The target is the TonB-dependent receptor plug domain-containing protein from Portibacter lacus.

Target sequence: MNPEPSVDLVGHLRKFSGVRINGQGRSAQVFIRSQNKGESKVAFFVDGKQMYSFADTYVLVSGTKLEYIEVLKDPGDVAFYGVRGSEGVINIKTR

Starting nanobody, numbered sequentially along the chain: QVKLEESGGGSVQTGGSLRLTCAASGRTSGLHRMGWFRQAPGKEREFVSGILWDSGITGYADSVKGRFTISRDNAKNTVDLQMNSLKPEDTAIYYCAAKVRVRPTVPGEFPSYWGQGTQVTVSS

Modelled complex:
Amino acid sequence: MNPEPSVDLVGHLRKFSGVRINGQGRSAQVFIRSQNKGESKVAFFVDGKQMYSFADTYVLVSGTKLEYIEVLKDPGDVAFYGVRGSEGVINIKTR
Amino acid sequence: QVKLEESGGGSVQTGGSLRLTCAASGRTSGLHRMGWFRQAPGKEREFVSGILWDSGITGYADSVKGRFTISRDNAKNTVDLQMNSLKPEDTAIYYCAAKVRVRPTVPGEFPSYWGQGTQVTVSS
């Protein structure tokens, strides 16, 4: 019997209306609000720890089961993460 | 399904202190974060402080950092906001707010619930 296909992290993130993604897989660039000007400035957290890059986030999440994903952009939502100057936070909880 | 009830508001002179409490009741098993917003007359509602329910990590608006402290009691489903060194600019209605996870699906859903508000007045 065949295993069900799984949706990768990029596939999950494309479902959020405020998120734009260029490319695919671990090399994708993820944006919140901005029009792809230069480097992505989105901060990624997995289980409370800030990730160095989207690529590291992608690889880490590929080995886990997801509990939820939050896309956070308002000041009251991002205040918990200490990420001054970011375009927003993508917070990931694994199981 | 979640009810939030604020207490502890009142009037105080500049430099004084107040402690606000918010109690959550009802279907609280999905509490995700709780905190406080405030609204002064003629202004937009603004974030004051909050706490992530599971981790206890806190967040503050820049205007209140160093003066306000948020804490939680997981057993009672309450948050407290200790407000020190109060200024007239802190005068506002303070609203408790919570985000509560309603389903274990990906991506998650986190509807917001609000209290009725409690008045804080800081006189010169």

Every structure and effect on binding here is a computed prediction, presumably a reasonable guess, and none has been measured.

Problem: How does the nanobody fare with arginine in place of His32 (CDR1), glutamate in place of Thr58 (CDR2) and proline in place of Val106 (CDR3)?

Solution: It ranks far worse than the starting design, which remains the incumbent. No reliable binding mode emerges. His32 originally hydrogen-bonds to target Glu70 and Val106 rests against target His12, Leu66 and Glu67, so either loss could matter.

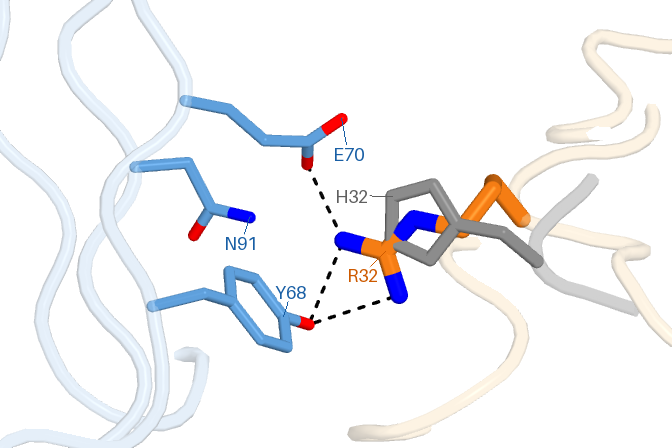
Arginine in place of His32 near target Tyr68 and Glu70, with the old side chain gray, the new one orange and target residues blue. In every panel, a dashed line is a polar contact in that particular model; the discussion ignores those that don't recur across predictions.

Problem: What follows from tryptophan in place of Arg33 (CDR1), phenylalanine in place of Gly59 (CDR2) and tyrosine in place of Phe110 (CDR3)?

Solution: Predicted affinity falls steeply, and the binder's placement is uncertain. Tryptophan cannot reproduce Arg33's salt bridges to target Glu70 and Asp77, though the other swaps may contribute.

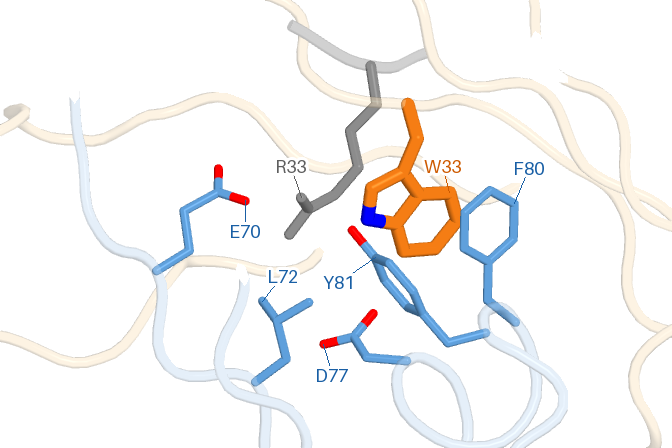
Tryptophan in place of Arg33, near target Glu70, Asp77 and Phe80.

Problem: What about isoleucine in place of Thr105 and arginine in place of Val106, both in CDR3?

Solution: This candidate comes out far behind, with no dependable predicted complex. Thr105 only grazes the target, so the likelier cause is a long, charged side chain where compact Val106 meets target Leu66.

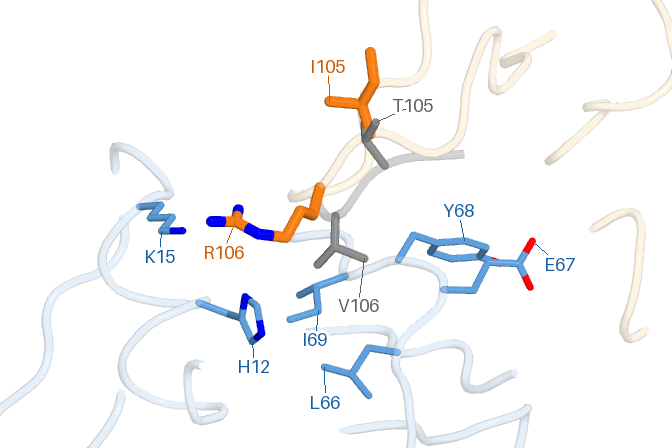
Arginine in place of Val106 and isoleucine in place of Thr105, near target His12, Leu66 and Glu67.

Problem: How does arginine in place of His32 combine with valine in place of Arg101 (CDR3)?

Solution: The pair ranks far worse and cannot be placed with confidence. Valine cannot keep Arg101's salt bridge and hydrogen bond to target Glu67, and the histidine ring against target Tyr68 is also gone.

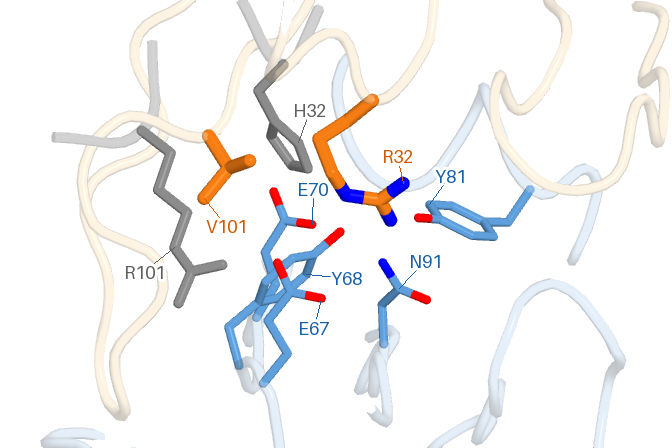
Arginine in place of His32 and valine in place of Arg101, near target Glu67, Tyr68 and Glu70.

Problem: What if CDR3 takes leucine in place of Val106, alanine in place of Pro107 and valine in place of Phe110?

Solution: Predicted affinity falls sharply, leaving the new contacts uncertain. In the incumbent, Pro107 lies against target Phe16, and Phe110 against target Tyr68 and Glu70. All three replacements are nonpolar, suggesting that shape matters too.

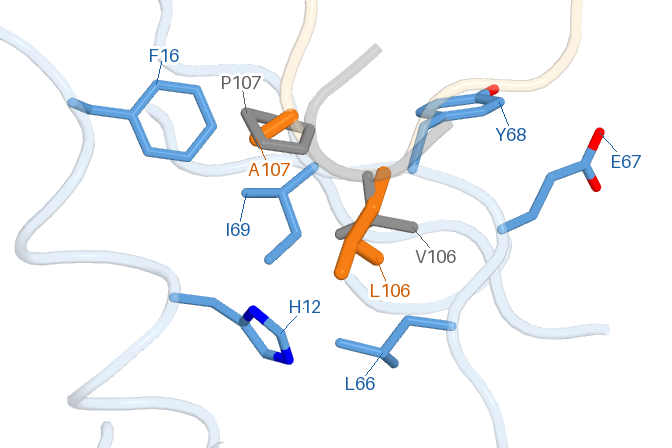
Leucine in place of Val106 and alanine in place of Pro107, near target His12, Phe16 and Leu66.

Problem: What does arginine in place of Ile57 (CDR2) do?

Solution: The ranking is about level, so the incumbent stays. Arginine makes fuller contact with target Phe80, but binder Arg101 loses its hydrogen bond to the target's Glu67 backbone, perhaps cancelling the gain.

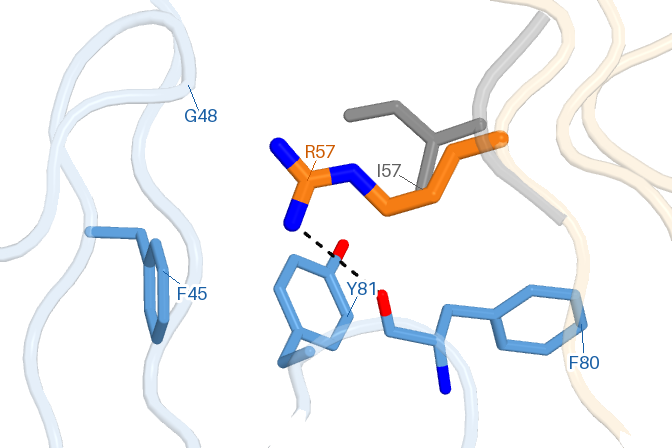
Arginine in place of Ile57, near target Gly48 and Phe80.

Problem: Where do lysine in place of Leu52 (CDR2), leucine in place of Pro107 and tyrosine in place of Phe110 leave the binder?

Solution: It comes out far behind in the prediction, without a trustworthy fit. The original residues lean on target Phe80, Phe16 and Tyr68 respectively, so three aromatic contacts may be disturbed at once.

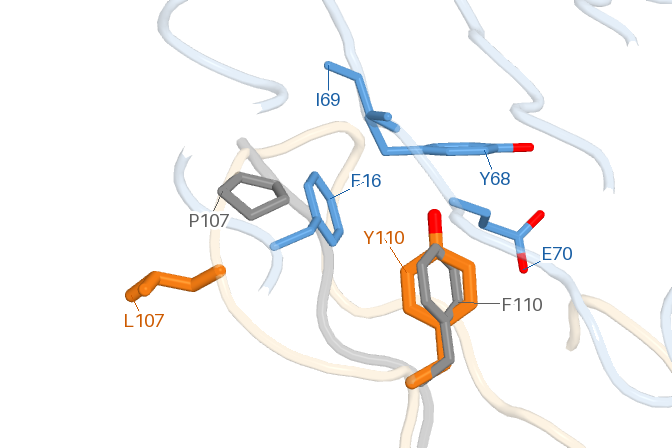
Leucine in place of Pro107 and tyrosine in place of Phe110, overlaid on the earlier pose near target Phe16 and Tyr68.

Problem: How does a candidate with valine in place of Gly59 and arginine in place of Phe110 rank?

Solution: It ranks far worse, and its orientation is unresolved. Arginine may poorly replace the ring against target Tyr68, or valine may crowd target Ala79 and Phe80, which glycine only brushes.

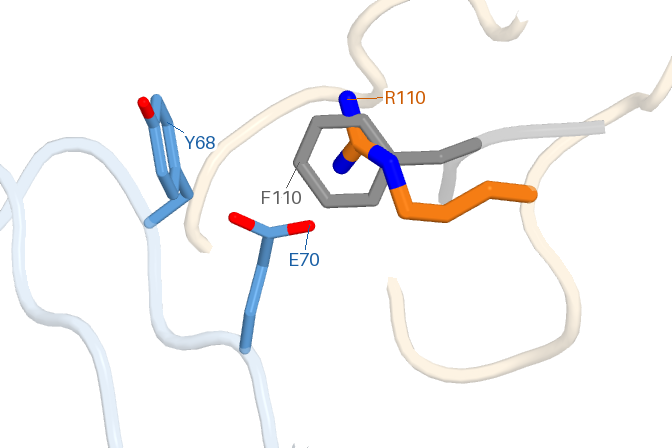
Arginine in place of Phe110, overlaid on the earlier pose near target Tyr68 and Glu70.

Problem: What happens with serine in place of Gly50 (CDR2)?

Solution: Predicted affinity falls a long way. Serine presses against target Phe80 and binder Val106 gains contact with target Tyr68, while binder Arg101 loses its hydrogen bond to target Glu67. Even a small side chain here may shift the binder.

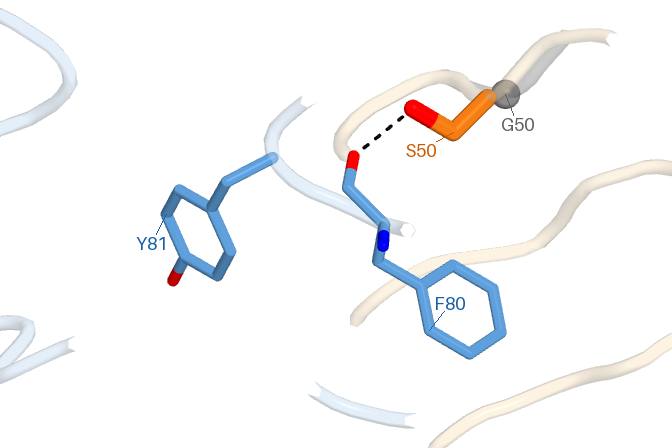
Serine in place of Gly50 near target Phe80 and Tyr81, with the old binder overlaid on the new pose.

Problem: What comes of arginine in place of Ile57, serine in place of Thr105 and isoleucine in place of Pro107?

Solution: This candidate ranks better and becomes the incumbent. Ile107 reaches target Lys15 as well as Phe16, Arg57 hydrogen-bonds to the target backbone at Gly48 and Phe80, and Ser105 stays peripheral. Binder Val106 gains a backbone hydrogen bond with target Ile69. Arg57 alone changes little, which suggests that the CDR3 swaps or the combination matter.

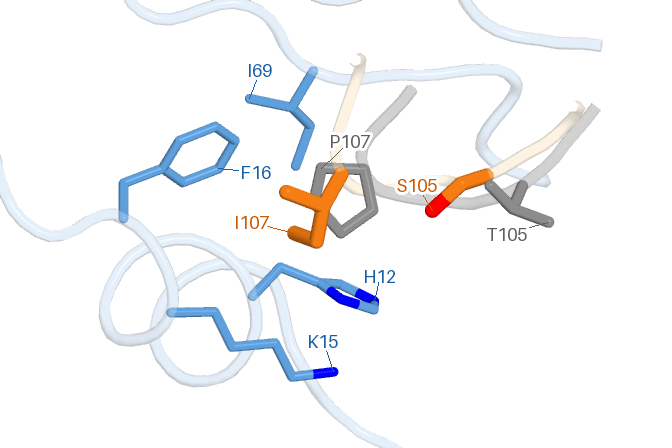
Isoleucine in place of Pro107 and serine in place of Thr105, with target Lys15, Phe16 and Ile69.

Problem: How do glutamate in place of Leu52 and arginine in place of Pro104 (CDR3) fare?

Solution: Predicted affinity rises, and both swaps carry forward. Glu52 trades contact with target Phe80 for a hydrogen bond to target Tyr81. Arg104 forms a salt bridge with target Glu67, where proline has no steady contact. Binder Arg33 also bonds to Tyr81 but loses its bridge to target Asp77. Either swap could drive the gain.

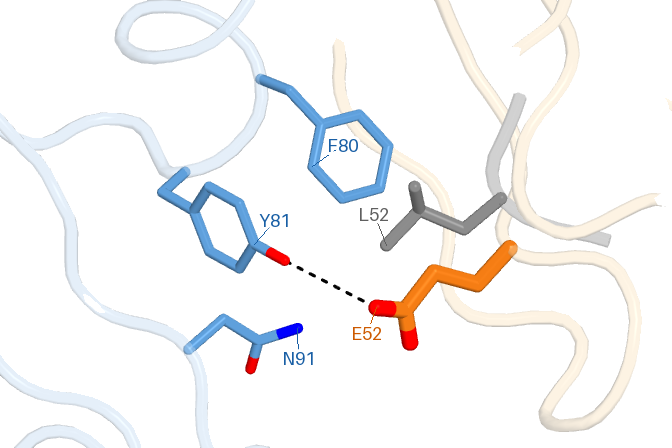
Glutamate in place of Leu52, near target Phe80 and Tyr81.

Problem: What about isoleucine in place of Arg57, threonine in place of Ser105 and aspartate in place of Ser112 (CDR3)?

Solution: The prediction is roughly a tie, and the incumbent holds. Binder Ile107 gains contacts with target Leu13 and Ile69. Possibly offsetting this, Asp112 approaches the target's negative Asp74 and Asp77, while Arg57's hydrogen bond and binder Arg104's salt bridge disappear.

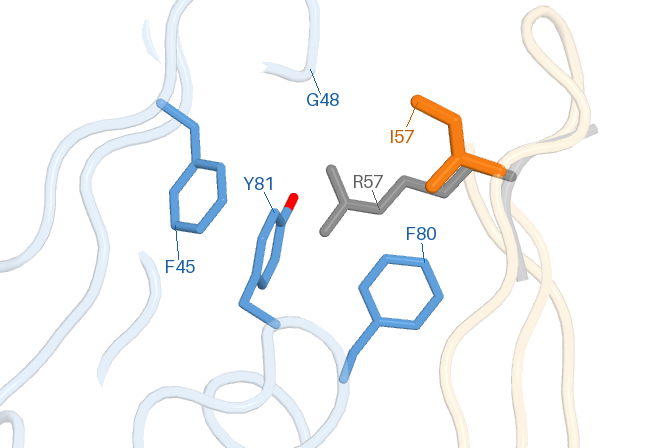
Isoleucine in place of Arg57, near target Gly48, Phe80 and Tyr81.

Problem: What results from valine in place of Ile51 (CDR2), phenylalanine in place of Glu52 and serine in place of Phe110?

Solution: The candidate ranks far worse, with no convincing arrangement on the target. Phenylalanine cannot supply Glu52's hydrogen bond to target Tyr81, and serine is probably too small to cover target Tyr68.

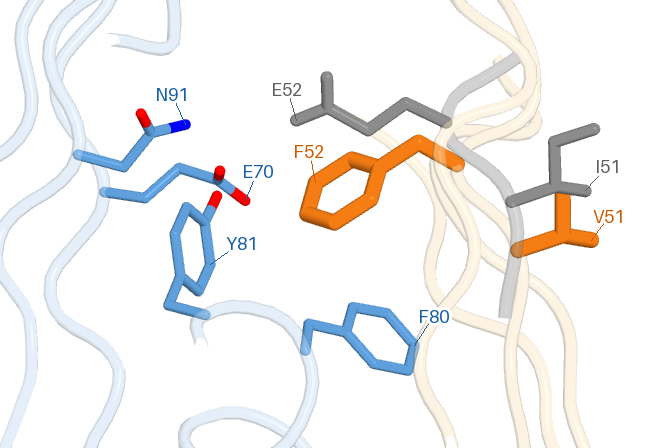
Phenylalanine in place of Glu52 and valine in place of Ile51, near target Phe80 and Tyr81.

Problem: How does asparagine in place of Arg101 compare?

Solution: It comes out behind in the prediction. Asparagine merely skims target Tyr68, giving up the salt bridge and hydrogen bond to target Glu67. Binder Gly108 also loses its backbone bond to target Ile69. Arginine's reach and charge both seem useful.

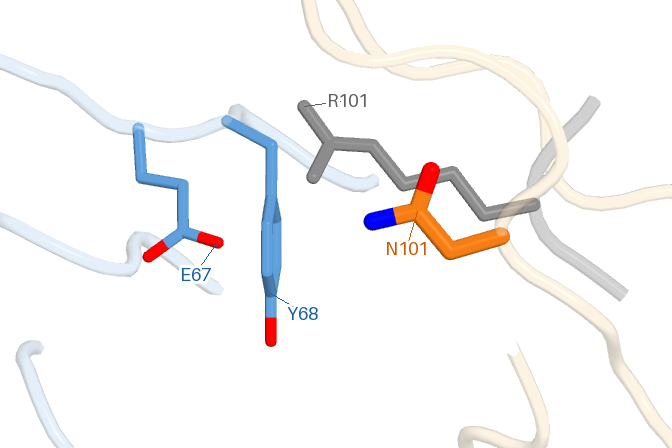
Asparagine in place of Arg101, near target Glu67 and Tyr68.

Problem: What does glutamine in place of Arg57 do?

Solution: Predicted affinity rises, making this the incumbent. Glutamine only brushes target Gly48 and Phe80, without arginine's hydrogen bond. Binder Asp62 loses a salt bridge to target Arg84, and binder Glu52 nears the like charge of target Glu70. Although binder Arg33 gains packing against target Tyr81, the contacts do not explain the rise.

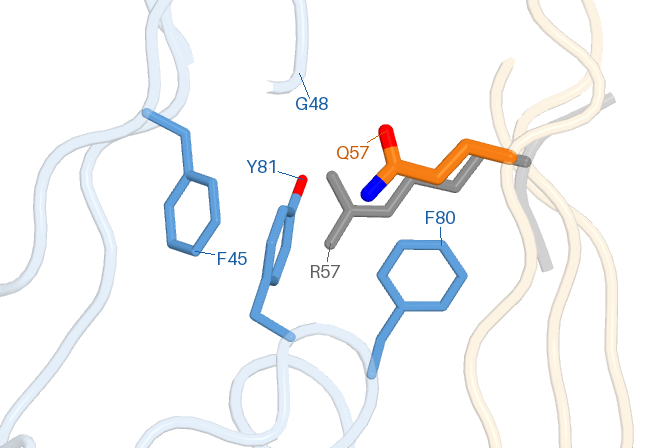
Glutamine in place of Arg57, near target Gly48, Phe80 and Tyr81.

Problem: How do leucine in place of Ile107 and arginine in place of Phe110 rank together?

Solution: They rank far worse, and no binding geometry is credible. Leucine branches differently and may fit less well against target His12, Lys15 and Phe16, while the ring against target Tyr68 is again missing.

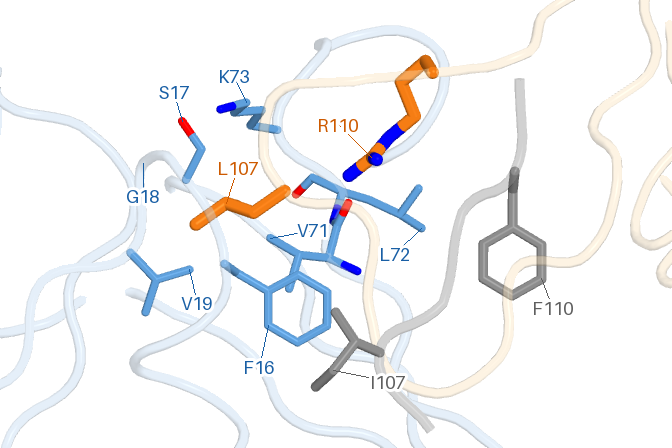
Leucine in place of Ile107 and arginine in place of Phe110, overlaid on the earlier pose with target Phe16 and Val71.

Problem: What happens with lysine in place of Gly59?

Solution: Predicted affinity falls, so the swap is dropped. Lysine adds contact with target Phe80, but binder His32 loses packing against target Glu70, suggesting that the added bulk nudges the interface.

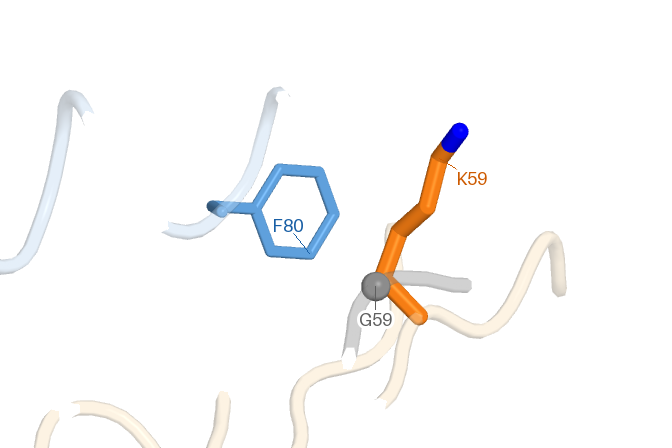
Lysine in place of Gly59, near target Phe80.

The best design overall carries Glu52, Gln57, Arg104, Ser105 and Ile107. It ranks far better than the start and has a confidently predicted interface.

Final sequence: QVKLEESGGGSVQTGGSLRLTCAASGRTSGLHRMGWFRQAPGKEREFVSGIEWDSGQTGYADSVKGRFTISRDNAKNTVDLQMNSLKPEDTAIYYCAAKVRVRRSVIGEFPSYWGQGTQVTVSS

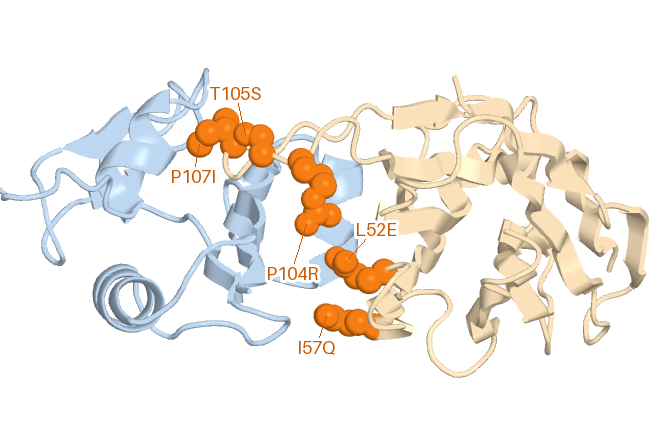
The final complex, with the target pale blue, the binder pale orange and side chains that differ from the start as orange spheres.

The predictions favor positive binder side chains facing the target's acids: Arg101 and Arg104 at Glu67, Arg33 at Glu70 and Lys99 at Asp77. They favor keeping the binder's rings, with His32 and Phe110 against target Tyr68 and Glu70, and framework Phe37 and Phe47 against the target helix starting at Gly76. In CDR3, branched, nonpolar Val106 and Ile107 cover the target patch around His12 and Phe16, while the Val106 and Gly108 backbones hydrogen-bond to target Ile69. Polar side chains suit binder positions 52 and 57, with glutamine preferred to arginine at 57.

The predictions discourage enlarging binder Gly50 or Gly59 beside target Phe80, or shortening binder Arg101. Replacing binder His32, Val106 or Phe110 also looks risky, although those swaps always come with others, so their individual costs are unknown.